The target is a DUF3892 domain-containing protein from Pseudomonas: MANFCITHVKYSTDGKHIEWLGVREELEGAVGPMRLVQRAFVAALVRQELATFITRTWNPKTEKWRKGADVHVLEETYLTTDPNKTKRDNLGELPIIESELLAS

The starting antibody Fv, with VH and VL each numbered sequentially: VH: EVQLVESGGGLVQPGGSLRLSCAASGYDISIYYMNWVRQAPGKGLEWVGWIILVEDKTTYAADFKRRFTFSLDTSKSTAYLQMNSLRAEDTAVYYCAKERSEEYGEYRYMDVWGQGTLVTVSS VL: DIQMTQSPSSLSASVGDRVTITCSASQDIDDYLNWYQQKPGKAPKVLIYFASLLESGVPSRFSGSGSGTDFTLTISSLQPEDFATYYCQQTDSLPLTFGQGTKVEIK

Folding the sequences together gives this model.
Amino acid sequence: MANFCITHVKYSTDGKHIEWLGVREELEGAVGPMRLVQRAFVAALVRQELATFITRTWNPKTEKWRKGADVHVLEETYLTTDPNKTKRDNLGELPIIESELLAS
Amino acid sequence: EVQLVESGGGLVQPGGSLRLSCAASGYDISIYYMNWVRQAPGKGLEWVGWIILVEDKTTYAADFKRRFTFSLDTSKSTAYLQMNSLRAEDTAVYYCAKERSEEYGEYRYMDVWGQGTLVTVSS
Amino acid sequence: DIQMTQSPSSLSASVGDRVTITCSASQDIDDYLNWYQQKPGKAPKVLIYFASLLESGVPSRFSGSGSGTDFTLTISSLQPEDFATYYCQQTDSLPLTFGQGTKVEIK
């Protein structure tokens, strides 16, 4: 079971790099509130084998977060869900982080 | 051992109100979905809705949205079902049931149920 | 809402018989189907989840099969303690819905 999930992203202005992630704790029956975390910090945790991440997307039919894919690190700093680990900063089609989602 | 115990059922007049309790032990009620399911005498099971505290979500089946309210008190490890504007057709045994999910939420089911509490709505 | 229809509504069988109960969904629910057993005066108890996966502690004589819209619960050799009503439940979409139940009586 992964330690965390990523549900949102914020790309660089040119759209080529992930700068920020919306990260939630994986709990036994649910996920925690979203926290803004820098891509580089998540990459360091994955690279050092200190935490494991998956993606999740919201499913309005069931009102639950569905598992996407396992997150891997590429070239020490990029994130990918690509099974072959060849696509830099590619976590699939996650929604973009909008303003102050983490008020608490 | 995970256990759920409902209480608070009884006889109530049409139009009245009643609050059911579901005391949970053996797990953290804030991080699991809690379901309410009812069963009219001699009838099948009907999902009333669920609540999940950590995700700040509550969902009711359509027939109950305006009359029923779920809440949790984590300090007492207890879920509540507030029922208002009760009708004769609300007569049923009411169960609380904890969700379990496997494979990152892909497989979900109600793994622990309380014994149920009977609500009778009658003049 | 997804309507779940069980067949038969009741049956009688002898100890040792193979019993088959079916459940049909009004639309494709993939494998998001659970089976519960309810004995008289008791709360339901899960037997099978995700159409075919056996819950821990449930005897191996219980099995589930099917996908999409048509599902089957099978009891390979009926035992006296299997006298109960059986319900299917879909978890593909809200509201969660149950079949109307199948009562199994042992002769």

All structures and binding effects here are computed predictions, not experimental findings.

## Design 1: Four VH edits

VH K57 rests on target W58, VH Y104 contacts target M1, A2, I54, R56 and K67, VH G105 has no steady partner, and VH E106 pairs with target R66. Do VH K57R, Y104N, G105D and E106D together reduce binding?

Result: No, predicted binding increases, and all four carry forward. VH R57 adds a hydrogen bond to the target E63 backbone. VH D105 forms a salt bridge with target R56 and bonds to the target K67 backbone. These gains may outweigh the lost tyrosine contacts, but no edit is isolated.

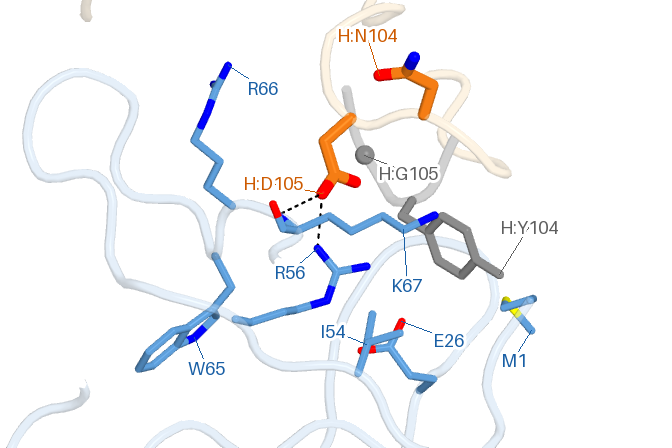
VH Y104N and G105D near target M1, R56 and K67, with old side chains gray, new ones orange and target residues blue. The close-ups each come from a single predicted structure, whose polar contacts are dashed; the text follows the consensus of the predictions, so the two can differ.

## Design 2: VH T59N

In CDR-H2, VH T59 hydrogen-bonds to target E63. Does T59N improve binding, or is it a liability?

Result: It's a predicted liability, so threonine stays. Asparagine also bonds to target E63, and the contacts don't clearly explain the loss.

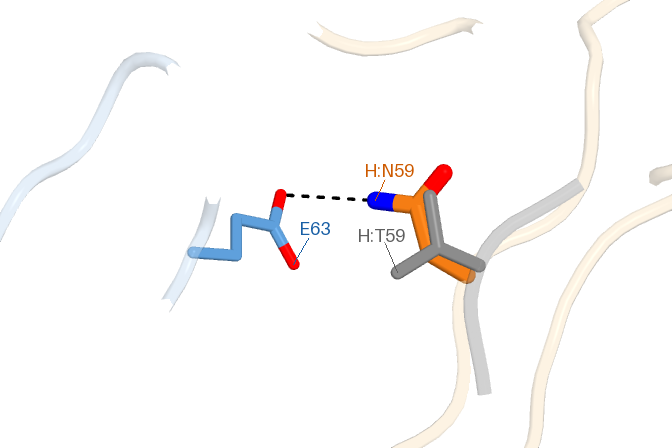
VH T59N beside target E63.

## Design 3: VH E103D

In CDR-H3, VH E103 only grazes target K67. How would E103D change engagement with the target?

Result: It strengthens modelled engagement and carries forward. VH D103 lies against target K67, forming a salt bridge, while its backbone bonds to target R56. The shorter acid probably places its charge better.

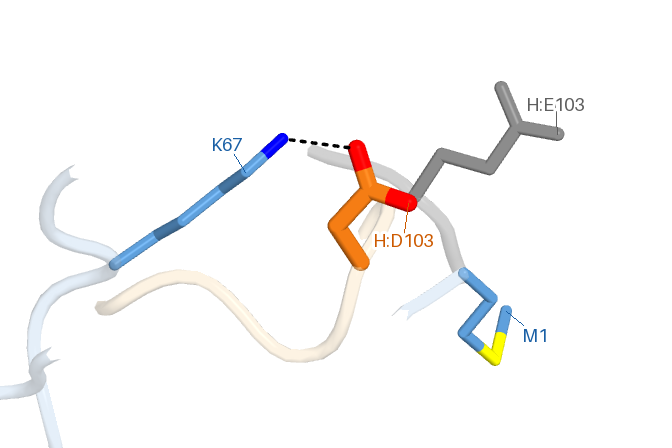
VH E103D near target M1 and K67.

## Design 4: VL S93D

In CDR-L3, VL S93 touches target K61. Is the S93D variant a stronger or weaker binder than the best design so far?

Result: Neither; it is predicted to be about on par, and serine stays. Aspartate touches the same lysine without forming a salt bridge.

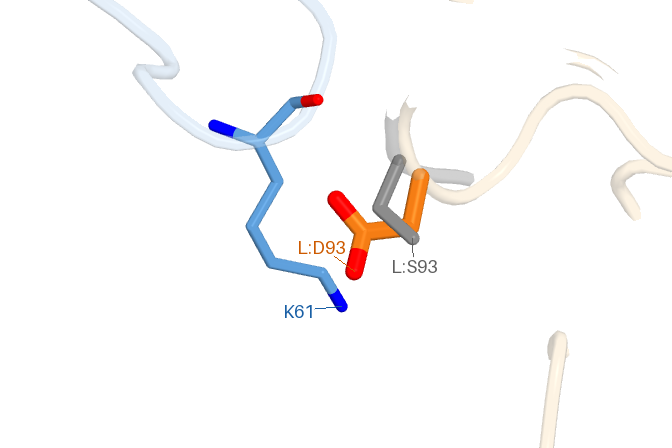
VL S93D beside target K61.

## Design 5: VH R108A

In CDR-H3, VH R108 bonds to the target T62 backbone and lies against the like-charged target K64. Does the R108A variant retain less affinity than the best design so far?

Result: No, predicted affinity is about the same, and arginine stays. Alanine hardly reaches target K64, so relief from repulsion may offset the lost contacts.

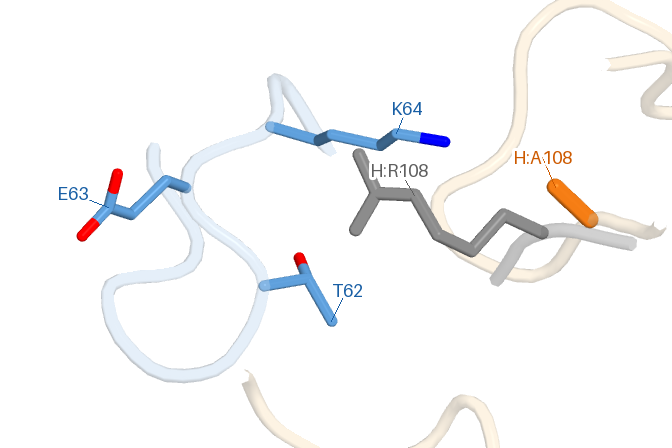
VH R108A near target T62, E63 and K64.

## Design 6: VH V54L

In CDR-H2, VH V54 sits against target L27. Does V54L reduce binding?

Result: Yes, it reduces predicted binding and is dropped. Leucine touches target A30, V31 and G32 as well as L27, but its shape may fit this loop less comfortably.

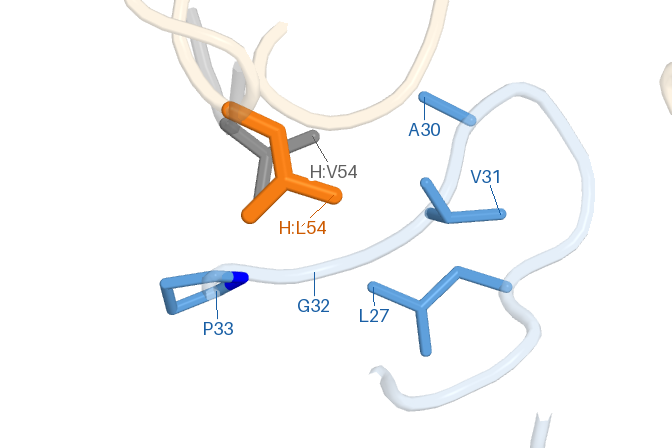
VH V54L near target L27 and A30 to P33.

## Design 7: Edits in both chains

VH Y32 contacts target E28 and G29, and VH Y33 contacts target E63 and K64. VL Y32 and L94 touch target T62 and E63, respectively. Do VH Y32W and Y33R with VL Y32M and L94G improve binding, or are they a liability?

Result: They're a large predicted liability and are dropped. VH W32 lacks the hydrogen bond to target E28, VH I31 loses its backbone bonds to target G29 and A30, and both new VL residues make scant contact. The blame can't be assigned to one edit.

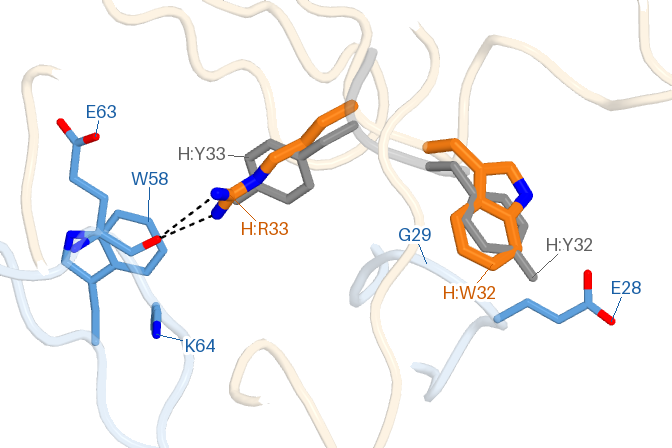
VH Y32W and Y33R near target E28, G29, E63 and K64.

## Design 8: VH Y32R

In CDR-H1, VH Y32 hydrogen-bonds to target E28 and lies against target E28 and G29. How would Y32R change engagement?

Result: It greatly weakens modelled engagement, so tyrosine stays. Arginine gains a salt bridge with target E28, but VH I31 again loses its backbone bonds to target G29 and A30. Tyrosine probably helps hold the two loops in register.

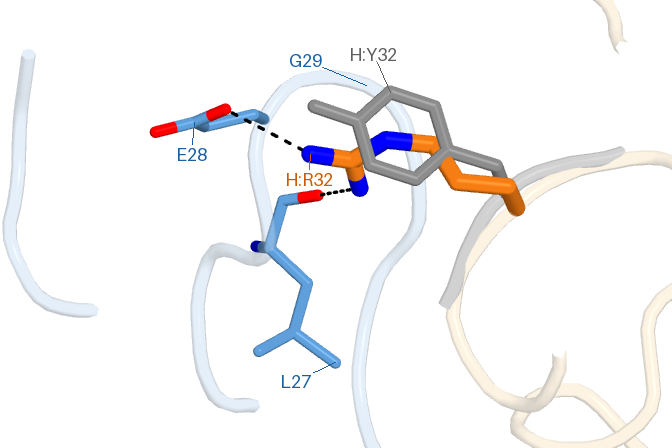
VH Y32R near target L27, E28 and G29.

## Design 9: Edits across the VH loops

VH Y32 contacts target E28 and G29, VH R57 and T59 bond to target E63, and VH D105 now bonds to target K64 and K67. Is a variant with VH Y32W, R57N, T59S and D105S stronger or weaker than the best design so far?

Result: Much weaker in the prediction, and it is dropped. The hydrogen bond to target E28 and the salt bridge to target E63 disappear, and both serines make only glancing contact. Several losses may add up.

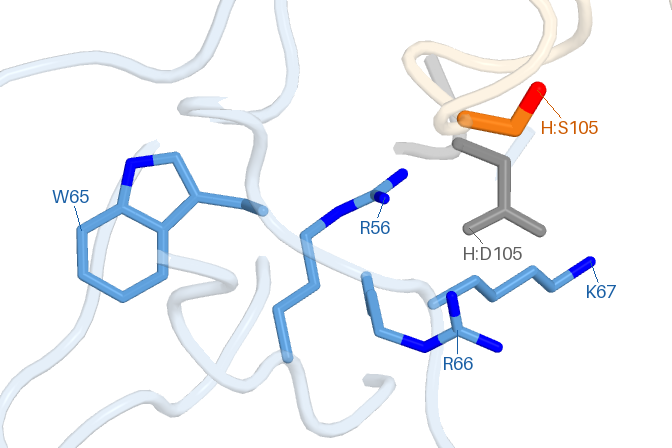
VH D105S near target R56 and W65 to K67.

## Design 10: Four changes of charge

VH R57 contacts target W58 and E63, VH D105 bonds to target K64 and K67, and VH R108 and VL Y32 both contact target T62. Does a variant with VH R57S, D105A and R108I plus VL Y32D retain less affinity?

Result: Yes, far less predicted affinity, and it is dropped. No reliable bound arrangement emerges, so contacts can't identify the cause.

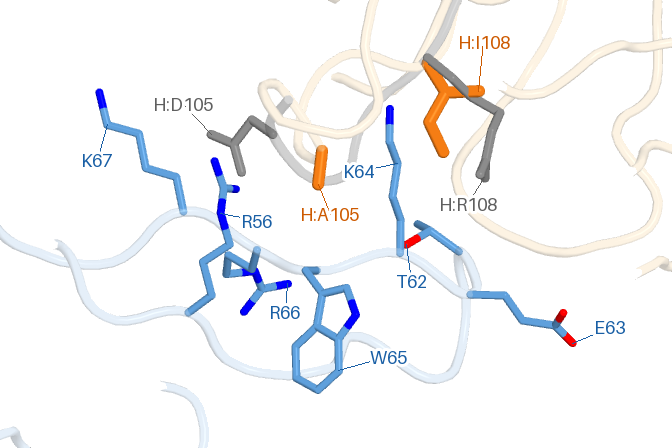
VH D105A and R108I, laid onto the earlier design's pose, near target R56 and T62 to K67.

## Design 11: VH D105N

In CDR-H3, VH D105 bonds through its backbone to target K64, and both touches target K67 and bonds to its backbone. Does D105N reduce binding?

Result: No, predicted binding holds, though aspartate stays. Asparagine keeps the bond to the target K67 backbone, suggesting that negative charge is dispensable here.

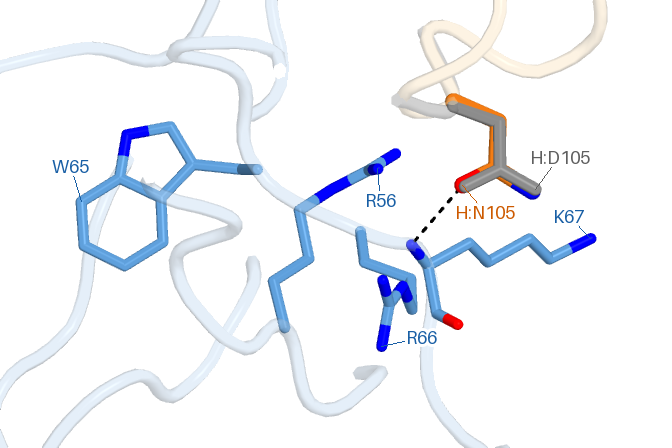
VH D105N near target R56 and W65 to K67.

## Design 12: VH V54I

VH V54 touches target L27. Does V54I improve binding, or is it a liability?

Result: Neither; it's predicted to be neutral, and valine stays. Isoleucine also reaches target P33, while VH E55 loses its bond to the target V31 backbone. Branching near the backbone, shared by valine and isoleucine but not leucine, may suit this spot.

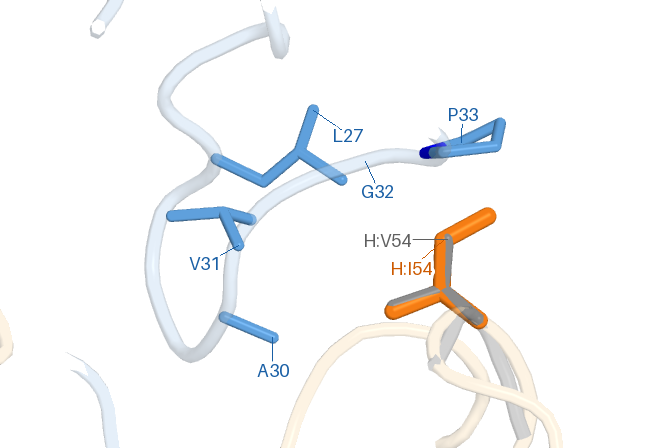
VH V54I near target L27 and A30 to P33.

## Design 13: VH D105R

VH D105 contacts target K64 and K67. How would D105R change engagement?

Result: It weakens computed engagement and is dropped. Arginine only brushes target K64, and VH D103 loses its backbone bond to target R56. A long, positive side chain probably fits poorly along this basic strand.

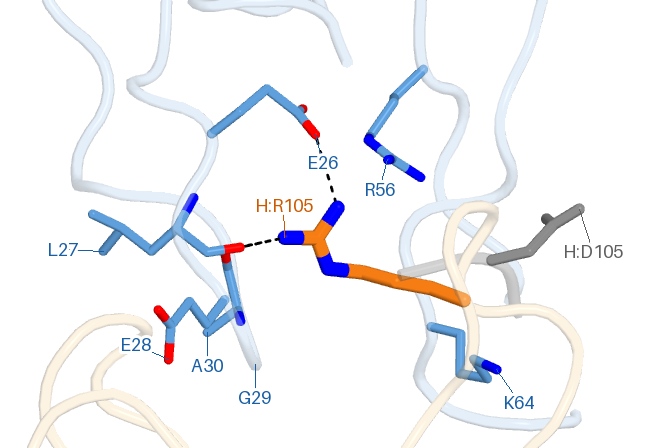
VH D105R near target E26 to A30, R56 and K64.

## Design 14: VH D106I

In CDR-H3, VH D106 hydrogen-bonds to target N59 and, through its backbone, to target T62. It also lies against target K64 and R66. Is the D106I variant stronger or weaker than the best design so far?

Result: Far weaker by prediction, so aspartate stays. The variant has no dependable pose to inspect, but a branched hydrocarbon plausibly suits these polar, positive surroundings badly.

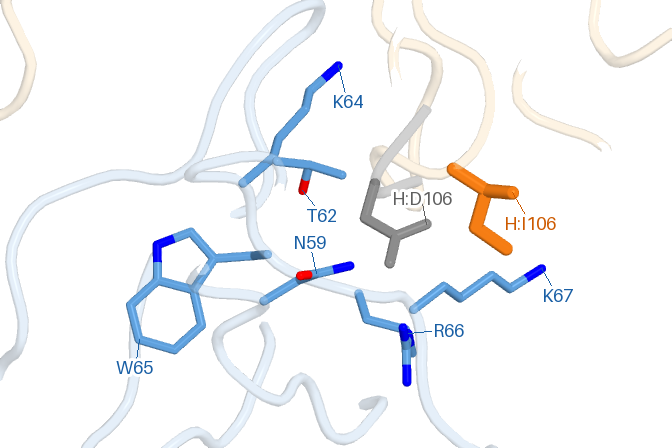
VH D106I, laid onto the earlier design's pose, near target N59, T62, K64 and R66.

## Design 15: VH R108Y

VH R108 contacts target T62 and K64. Does the R108Y variant retain less affinity than the best design so far?

Result: No, expected affinity is about the same, and arginine stays. Tyrosine still lies against target K64, giving up both the like charge and the bond to target T62. As with alanine, these effects may cancel.

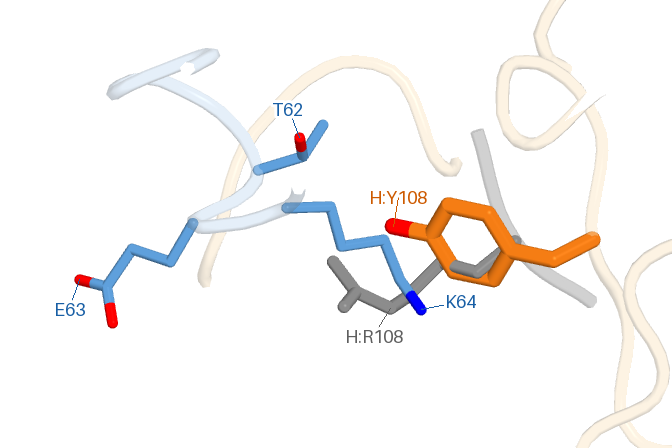
VH R108Y near target T62, E63 and K64.

## Design 16: VH N104E

In CDR-H3, VH N104 now bonds to the backbone of target L27 and E28 and touches target G29, while its own backbone bonds to target R56. Does N104E reduce binding?

Result: Yes, it reduces predicted binding and is dropped. Glutamate merely skims target K67. It can't donate asparagine's side-chain hydrogen bonds, and target E28 may repel it.

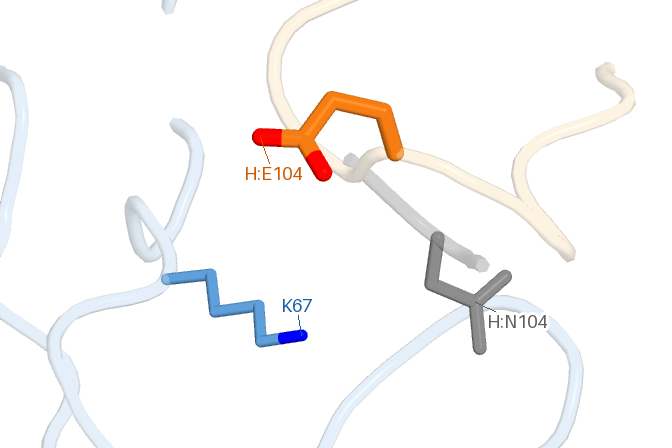
VH N104E near target K67, with the old binder laid onto the new pose.

## Design 17: Four CDR-H3 edits

VH D103 and D105 both contact target K67, while VH D106 and R108 both contact target T62 and K64. Do VH D103E, D105A, D106E and R108N improve binding, or are they a liability?

Result: Neither; together they're neutral in the prediction and are not kept. VH N108 hydrogen-bonds to target K64, while the other three lose nearly all contact. Removing the like charge may compensate, but the contacts don't explain why binding holds.

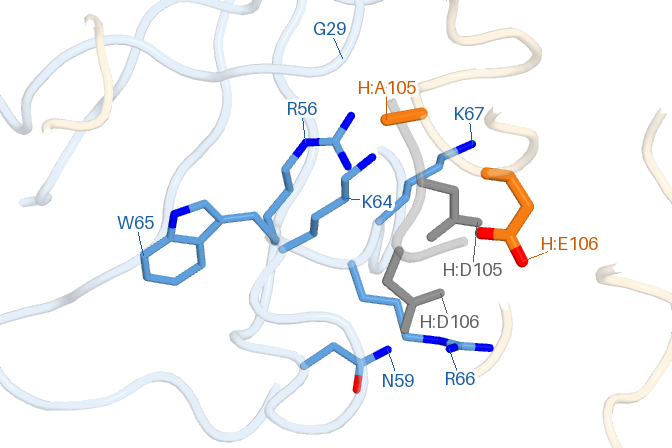
VH D105A and D106E near target R56, N59 and K64 to K67.

## What the target favors

Design 3 is the best overall. It carries VH K57R, E103D, Y104N, G105D and E106D, and is predicted to bind far better than the start, with a confidently modelled interface.

Its sequence: VH: EVQLVESGGGLVQPGGSLRLSCAASGYDISIYYMNWVRQAPGKGLEWVGWIILVEDRTTYAADFKRRFTFSLDTSKSTAYLQMNSLRAEDTAVYYCAKERSEDNDDYRYMDVWGQGTLVTVSS VL: DIQMTQSPSSLSASVGDRVTITCSASQDIDDYLNWYQQKPGKAPKVLIYFASLLESGVPSRFSGSGSGTDFTLTISSLQPEDFATYYCQQTDSLPLTFGQGTKVEIK

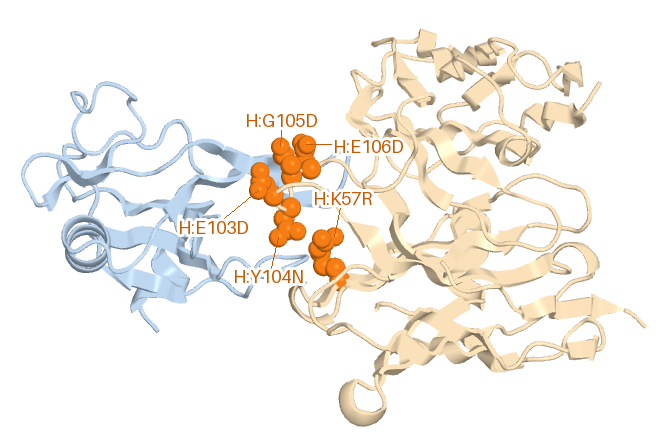
The final complex, with the target pale blue, the binder pale orange and side chains that differ from the start as orange spheres.

Along the basic target surface of R56, K64, R66 and K67, the predictions favor short acidic or polar side chains in CDR-H3. Aspartate at VH 103 gives the only gain traced to a single edit. Asparagine is favored at VH 104, aspartate or asparagine at VH 105, and aspartate at VH 106, although one combination tolerates alanine at VH 105 with glutamates at VH 103 and 106. VH 108 accepts varied side chains.

At the target loop from L27 to V31, the predictions favor tyrosine at VH 32, intact backbone pairing by VH I31, and valine or isoleucine at VH 54. Around target E63, they favor threonine at VH 59. Arginine at VH 57 supplies a salt bridge there, though it is never tested alone.

The predictions argue most strongly against arginine at VH 32 and isoleucine at VH 106, and also against leucine at VH 54, asparagine at VH 59, glutamate at VH 104 and arginine at VH 105.